The site on this DUF503 domain-containing protein from Coprothermobacter posed a mixed chemical problem. A helical face, with charged and amide side chains scattered among aromatic ones, lay beside a strand offering aliphatic side chains and backbone groups. The binder, a nanobody, had to cover the greasy patches while finding partners for the polar groups it buried.

Target sequence: MFVGSLRLKLLINGSRTLKDKRQVVRSILDTVRSRRNVAAAEVGSLDNTSVAELGFATVNGQMNKVRESVDWIVNFIQDNYDLEILEQEITVY

Starting nanobody: QVQLQESGGGLVQPGGSLRLSCSASGSLSSMNTLGWYRQALGKQRELVANIYSRGVTLYIDSVKGRFTISRDNAKNMVYLQMNSLKPEDTAVYFCNAGHFDYDDPDNYEEYWGQGTQVTVSS

Here is the predicted structure of the unmutated complex.
């Protein structure tokens, strides 16, 4: 059994209010959960109007499937949202 | 079909530097993820660094600030600059490339090189 954990700190371009940020965060979390076997949540910077910290966790019987899911999430967010990834942290065990 | 070939490994003293190169027989510009993994004797292969399609990089904590991954799509190359090398960095280093379709997450193609040995020893 292999577990993947990914934490991302995002700067959401053009976000000026908590409502603006939450709309983007909800889109990310819902889409990732619908496309991948992943638990996902906002885990920090909750009161910040433009910065979001997202956490993702996945489990698989195969290490390569955990790696694929993490890589998919990073590429998906980078490619489909107008934001900057400020920090990333990965643990696979 | 993509074939990957690593080079640049060798023996180096602690504190030294090496630059690993990975050449590809096919286009790397279509790959979503390029990366370097390493496998020390008696251990499982572990991620070292990834570079994603728009240039975001990811490093494991033990190499942050010391290693730099980069890509040159025009030359079809991936690099790993390794500075301030430590004995615990001793391993076989593998180049990795991955491609997936966002609409079909089960359609993942992954390619590996044969590996290049890096040994850090006084």
């Amino acid at each position: 059994m292999f577990v993947g954990s990914l934490r991302l700190k995002l700067l959401i371009n053009g976000s000026r209010t908590l409502k603006d940020k939450r709309q983007v965060v909800r889109s990310i979390l819902d889409t990732v959960r619908s496309r991948r076997n992943v638990a996902a949540a906002e885990v920090g910077s909750l009161d910040n109007t433009s910065v979001a910290e997202l956490g993702f966790a996945t489990v698989n019987g195969q290490m390569n499937k955990v790696r694929e899911s993490v890589d998919w999430i990073v590429n998906f967010i980078q490619d489909n949202y107008d934001l900057e990834i400020l920090e990333q942290e990965i643990t696979v065990y | 079909q993509v074939q990957l070939q690593e080079s640049g490994g060798g023996l180096v003293q602690p504190g030294g530097s090496l630059r690993l190169s990975c050449s590809a027989s096919g286009s790397l510009s279509s790959m979503n993820t390029l990366g370097w993994y390493r496998q020390a004797l008696g251990k499982q292969r572990e991620l070292v660094a990834n570079i994603y399609s728009r240039g975001v990089t990811l490093y494991i904590d033990s190499v942050k600030g010391r290693f730099t991954i980069s890509r040159d799509n025009a030359k079809n190359m991936v690099y790993l600059q390794m500075n301030s090398l430590k004995p615990e960095d001793t391993a076989v280093y593998f180049c990795n490339a991955g491609h997936f379709d966002y609409d079909d997450p089960d359609n993942y193609e992954e390619y590996w090189g044969q590996g290049t040995q890096v040994t850090v020893s006084s």

All structures, and all verdicts on whether binding rose, fell or held, were computed rather than measured. Numbering runs sequentially along each chain, not by an antibody scheme. Each variant was made from, and compared with, the best design so far, called the reference.

## Y52R, L58V and Y102T

In the binder's CDR2, Y52 hydrogen-bonded to target D71 and lay against V74 and N75, while L58 rested on target Q88 and I90. In CDR3, Y102 covered target W72, N75, F76 and D79, hydrogen-bonding to D79 and the N75 backbone. With Y52R, L58V and Y102T together, the nanobody was predicted to bind far more loosely. It could not be placed reliably, and three simultaneous losses of nonpolar surface left no single culprit.

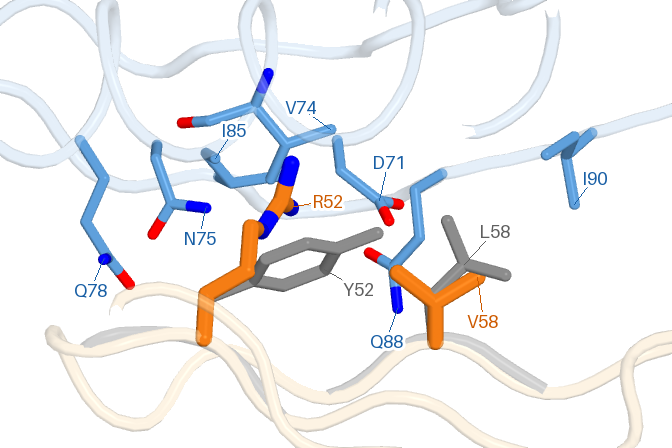
Y52R and L58V overlaid on the reference pose near target D71, V74, Q88 and I90, with old side chains gray, new ones orange and target residues blue. Here and below, any dashes link polar atoms that lie close in one sampled model; a bond that most other predictions lack is treated as absent in the text.

## T57K and Y102Q

Binder T57 hydrogen-bonded to target Q88 through its backbone, and Y102 covered the W72–F76 patch. T57K with Y102Q left the modelled hold looser, with no dependable pose. Since lysine keeps the same backbone, I suspect the polar glutamine facing the aromatic patch, though neither swap was isolated.

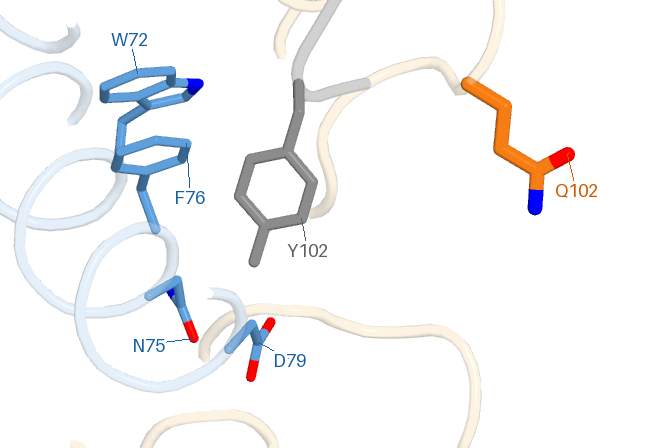
Y102Q overlaid on the reference pose beside target W72, N75, F76 and D79.

## Y52R

Here only binder Y52, the partner of target D71, V74 and N75, was changed. Per the model, binding after Y52R moved downward, and the pose was uncertain. Arginine might seem a natural mate for an aspartate, but a flexible, charged chain probably could not replace a ring that both lay on V74 and aimed a hydroxyl at D71.

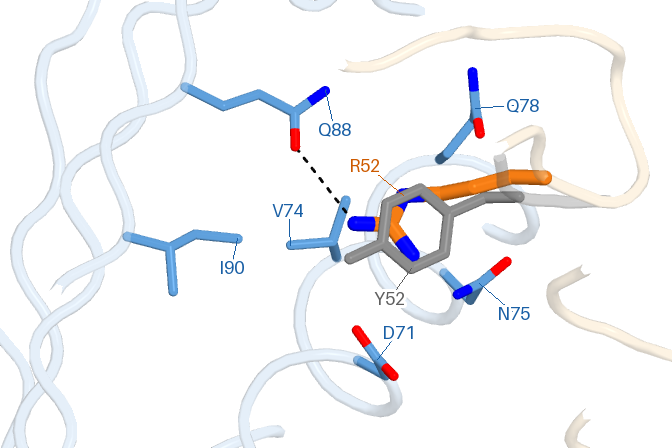
Y52R beside target D71, V74 and N75.

## T33Y and S53R

Binder T33, in CDR1, touched target D71 and hydrogen-bonded to N75, while S53 hydrogen-bonded to target N75, Q78 and D79. When T33Y and S53R were tried, predicted binding dropped. No trustworthy complex emerged, although crowding seemed plausible, with two small residues replaced by large ones against the helix.

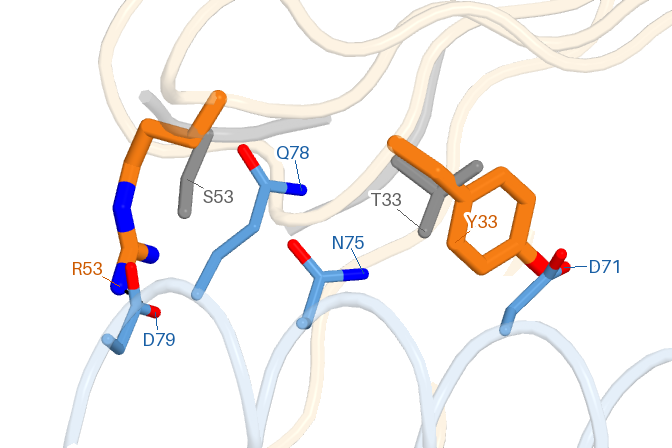
S53R and T33Y near target D71, N75, Q78 and D79.

## S53R and Y108R

S53R again removed the serine bonded to target N75, Q78 and D79, this time alongside Y108R, at a CDR3 tyrosine leaning on target E68. The model returned essentially unaltered binding. R53 only grazed N75 and Q78. R108 kept the E68 contact and formed a salt bridge with D71, but approached the like-charged target R67, so gains and losses may have cancelled. This cast some suspicion on T33Y in the previous variant. The reference stayed.

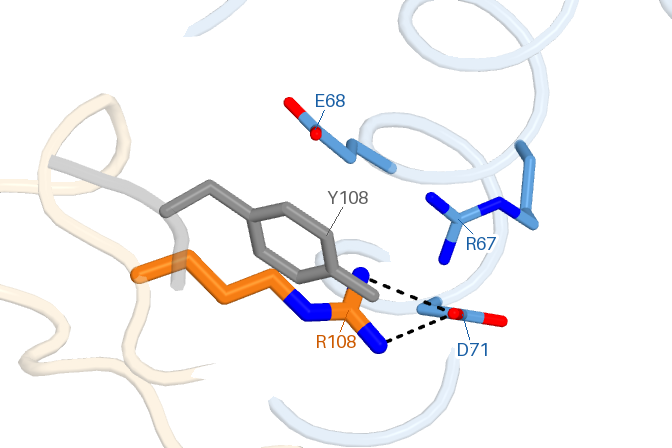
Y108R among target R67, E68 and D71.

## T33V, Y102L and E110D

Binder T33 contacted target D71 and N75, Y102 covered the aromatic patch, and E110 formed a salt bridge with target R67. Under T33V, Y102L and E110D, predicted affinity moved upward, and this became the reference.

V33 still touched D71 but gave up the bond to N75. L102 covered the same residues as the tyrosine, with a backbone hydrogen bond to W72 in place of the earlier bonds. D110 kept the salt bridge, though close to target E68. Elsewhere, binder Y108 gained a hydrogen bond to D71, while Y37 lost its bond to R67 and S53 its bond to D79. Snugger nonpolar packing may have outweighed those losses, but the credit belonged to the three swaps jointly.

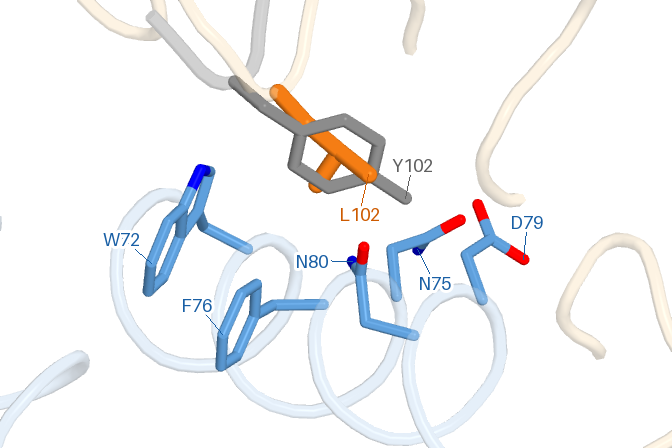
Y102L against target W72, N75, F76 and D79.

## F100H and L102V

Binder F100 lay on target D71, W72 and N75, near L102 on the W72–F76 patch. F100H with L102V gave a looser predicted binder than the reference. H100 touched E68 and W72 but left D71 and N75. V102 kept its backbone bond but no longer packed against W72 or D79. Despite new hydrogen bonds from binder N32 and R54, the smaller side chains apparently covered the helix too thinly.

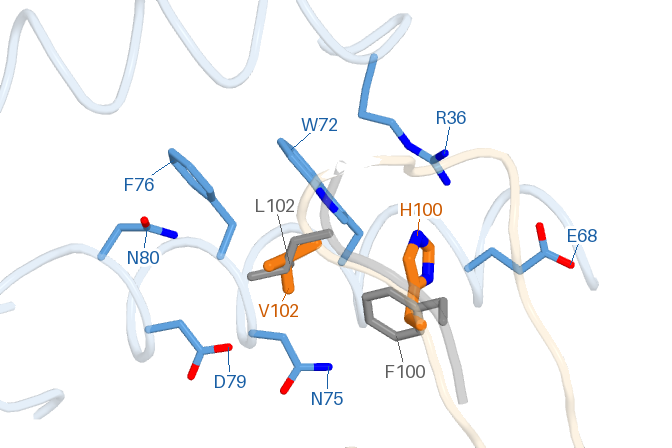
L102V and F100H near target E68, W72, N75 and F76.

## F100R and D103E

Binder F100 sat against target D71, W72 and N75, and D103 formed a salt bridge with target R35. F100R with D103E loosened the computed hold. The nanobody adopted a different pose, with R100 touching target L11 and N13 and bonding to the backbone of N13 and S15, while E103 found no steady partner. Losing the phenyl ring may have unseated CDR3, and the new contacts did not make up for the old.

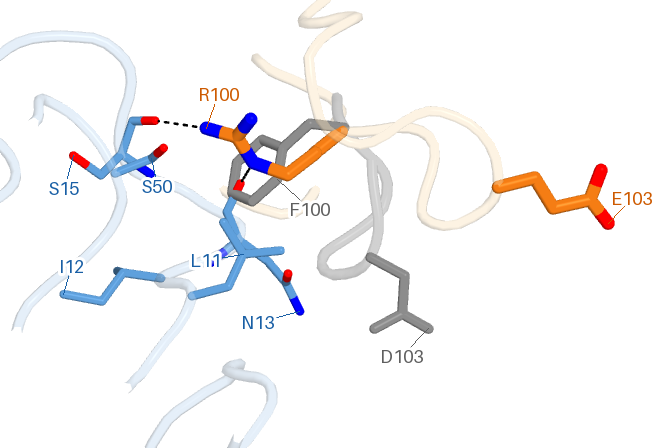
F100R and D103E, with both binders superimposed, near target L11, N13 and S15.

## Y52T and L58R

Binder Y52 bridged target D71 and V74, and L58 rested on target Q88 and I90. After Y52T and L58R, modelled binding moved sharply downward, with no reliable placement. Threonine was probably too short to do the tyrosine's job, and arginine brought charge to a largely nonpolar contact. Either could have been responsible.

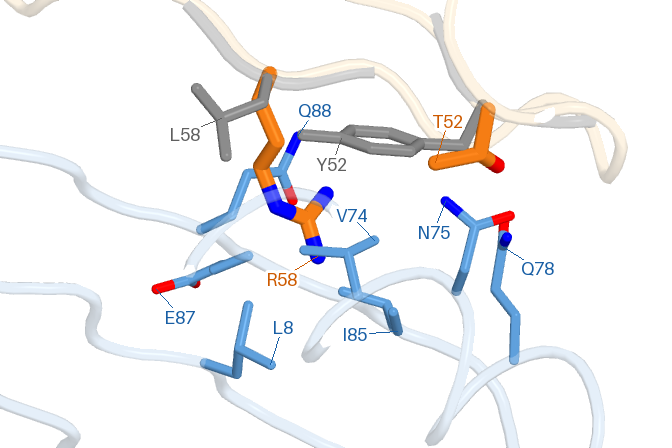
L58R and Y52T overlaid on the reference pose near target V74, N75 and Q88.

## Y52H, F100R and P105A

Binder Y52 and F100 both met the helix around target D71, while P105 lay against target R36 and W72. When Y52H, F100R and P105A were tried, predicted binding fell steeply. The complex could not be modelled with confidence, so the individual effects were unclear, though each swap altered a ring that had touched the target.

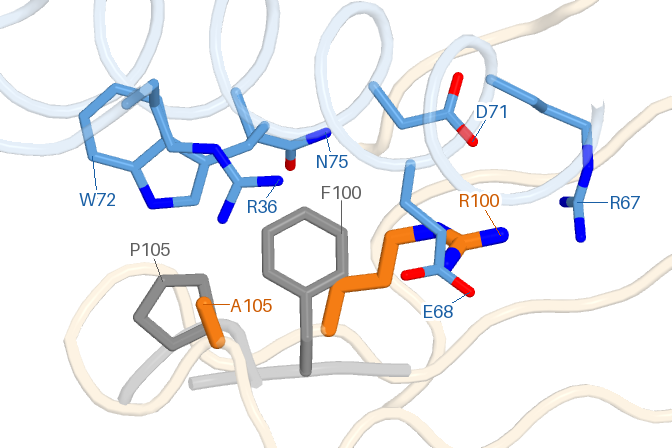
F100R and P105A overlaid on the reference pose near target R36, D71, W72 and N75.

## R54I

Binder R54, in CDR2, lay along target Q78 and formed a salt bridge with D79. For R54I, the model returned severely impaired binding and no credible pose. Isoleucine has neither the charge nor the reach of arginine, so this lone swap suggested that the pairing with D79 mattered, although an effect on loop shape was also possible.

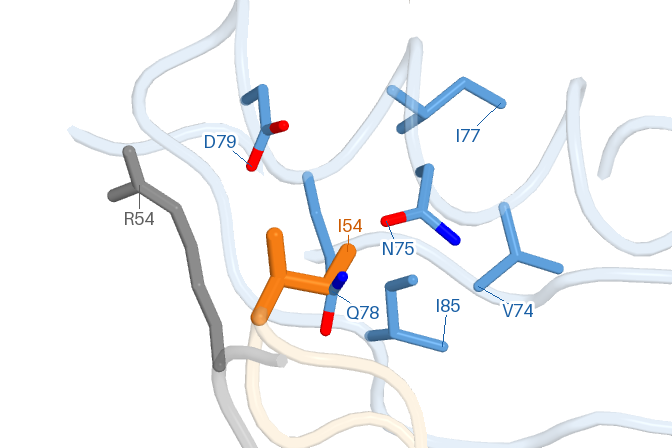
R54I overlaid on the reference pose beside target Q78 and D79.

## L58R and L102T

Binder L58 contacted target Q88 and I90, and L102 contacted target W72, N75, F76 and D79. Under L58R and L102T, computed affinity moved far downward, and the pose was unresolved. Making both leucines polar probably weakened the strand and helix contacts at once.

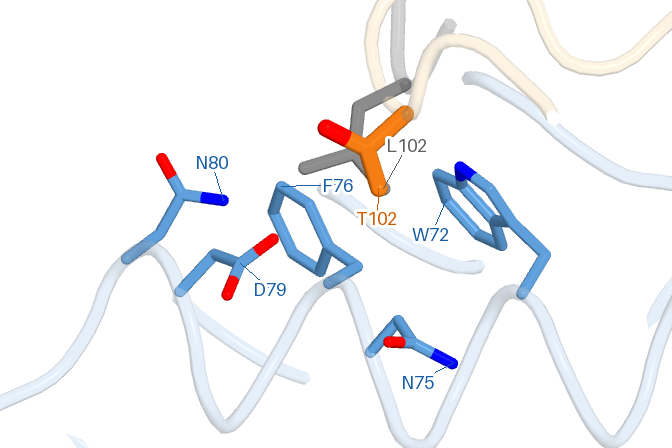
L102T beside target W72, N75, F76 and D79.

## N96L and G98A

At the base of CDR3, binder N96 only brushed target R67, and G98 had no steady contact. N96L with G98A gave a tighter predicted binder, which became the reference.

L96 lay against R67, as did binder W112, presumably making use of the arginine's aliphatic stem. A98 still had no steady partner, but may have stiffened the loop, and the two effects could not be separated. Framework L47 gained packing and a backbone-to-backbone hydrogen bond with target V92, while binder N32 and T57 lost their backbone bonds to N75 and Q88.

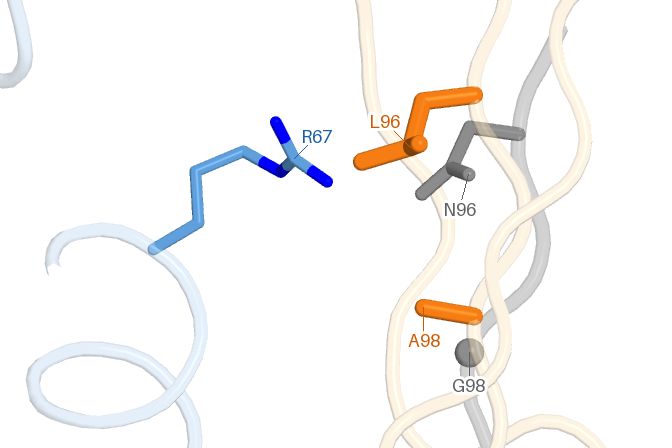
N96L and G98A near target R67.

## Y52I, D103S and D110T

Binder Y52 held target D71 and V74, D103 now barely reached target R35, and D110 paired with target R67. Y52I, D103S and D110T left the predicted hold much looser, without a settled pose. The lost hydroxyl at 52 and lost charge at 110 seemed likelier causes than the marginal contact at 103.

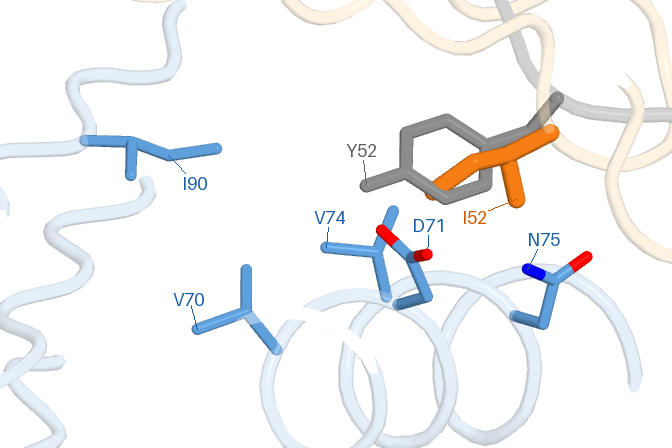
Y52I near target D71, V74 and N75.

## Y59W

Binder Y59 made only glancing contact with target Q88 and I90. Per the model, binding after Y59W moved strongly upward, and the variant became the reference.

W59 lay against Q88 and hydrogen-bonded to it through its own backbone. The framework also engaged further, with binder Y37 meeting target V92, E46 meeting Y93, and Q44 bonding to the M1 backbone, although binder K64 lost its bond to Q88. The larger ring seemed to seat this whole flank better along the target strand.

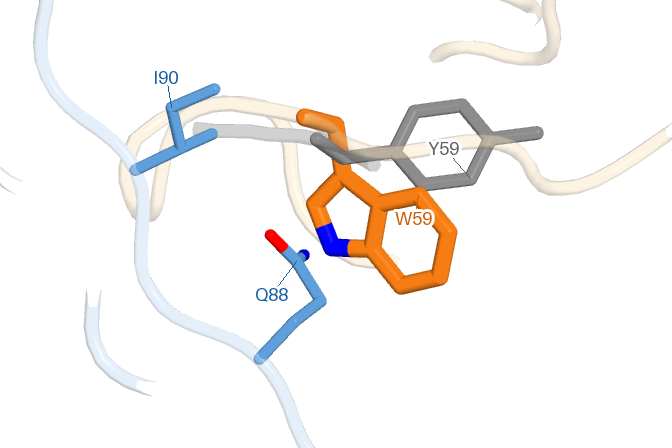
Y59W beside target Q88 and I90.

## Y52W

Binder Y52 still hydrogen-bonded to target D71 and lay against D71 and V74. When Y52W was tried, predicted binding dropped steeply. W52 kept a hydrogen bond to D71 and touched V74, Q88 and I90, and binder S53 and T57 gained hydrogen bonds. However, binder Y37 lost target M63 and V92, and Q44 lost M1. The bulkier ring may have levered the framework away from the target.

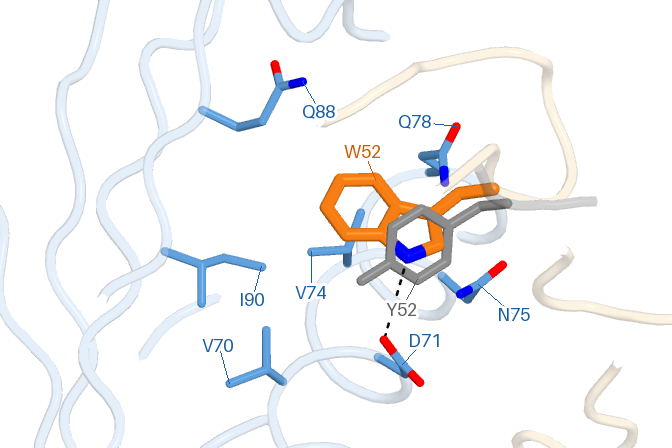
Y52W among target D71, V74, Q88 and I90.

The best design overall carried T33V, Y59W, N96L, G98A, Y102L and E110D. It was predicted to bind far better than the starting nanobody, with a confidently modelled interface.

Final nanobody: QVQLQESGGGLVQPGGSLRLSCSASGSLSSMNVLGWYRQALGKQRELVANIYSRGVTLWIDSVKGRFTISRDNAKNMVYLQMNSLKPEDTAVYFCLAAHFDLDDPDNYEDYWGQGTQVTVSS

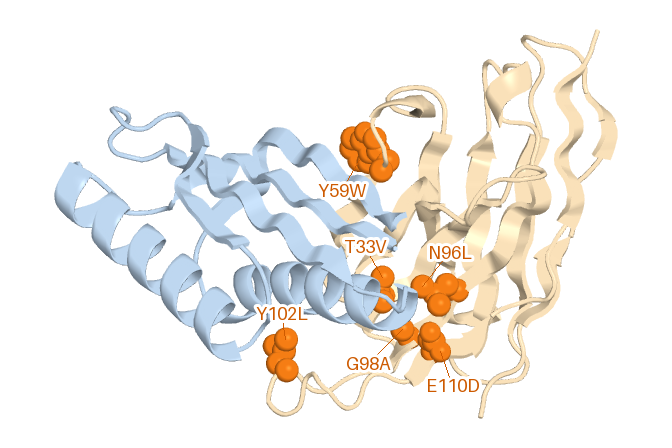
The final complex, with the target pale blue, the binder pale orange and side chains differing from the start as orange spheres.

On the target helix, the predictions favored tyrosine at binder 52, spanning D71 and V74, and arginine at 54, facing D79. They favored substantial nonpolar side chains, F100 and L102, over the W72–F76 patch. Target R67 was best served by a carboxylate at binder 110 with L96 and W112 alongside, although the evidence for these CDR3 preferences came from combined swaps. Along the target strand from Q88 to V92, the favored arrangement was L58 and W59, supported by framework Y37 and L47.

The predictions argued against replacing Y52, even with a larger aromatic, against removing the charge at 54, and against smaller or more polar residues at 58, 100 and 102. Extra hydrogen bonds were a poor guide when they came at the cost of packing elsewhere.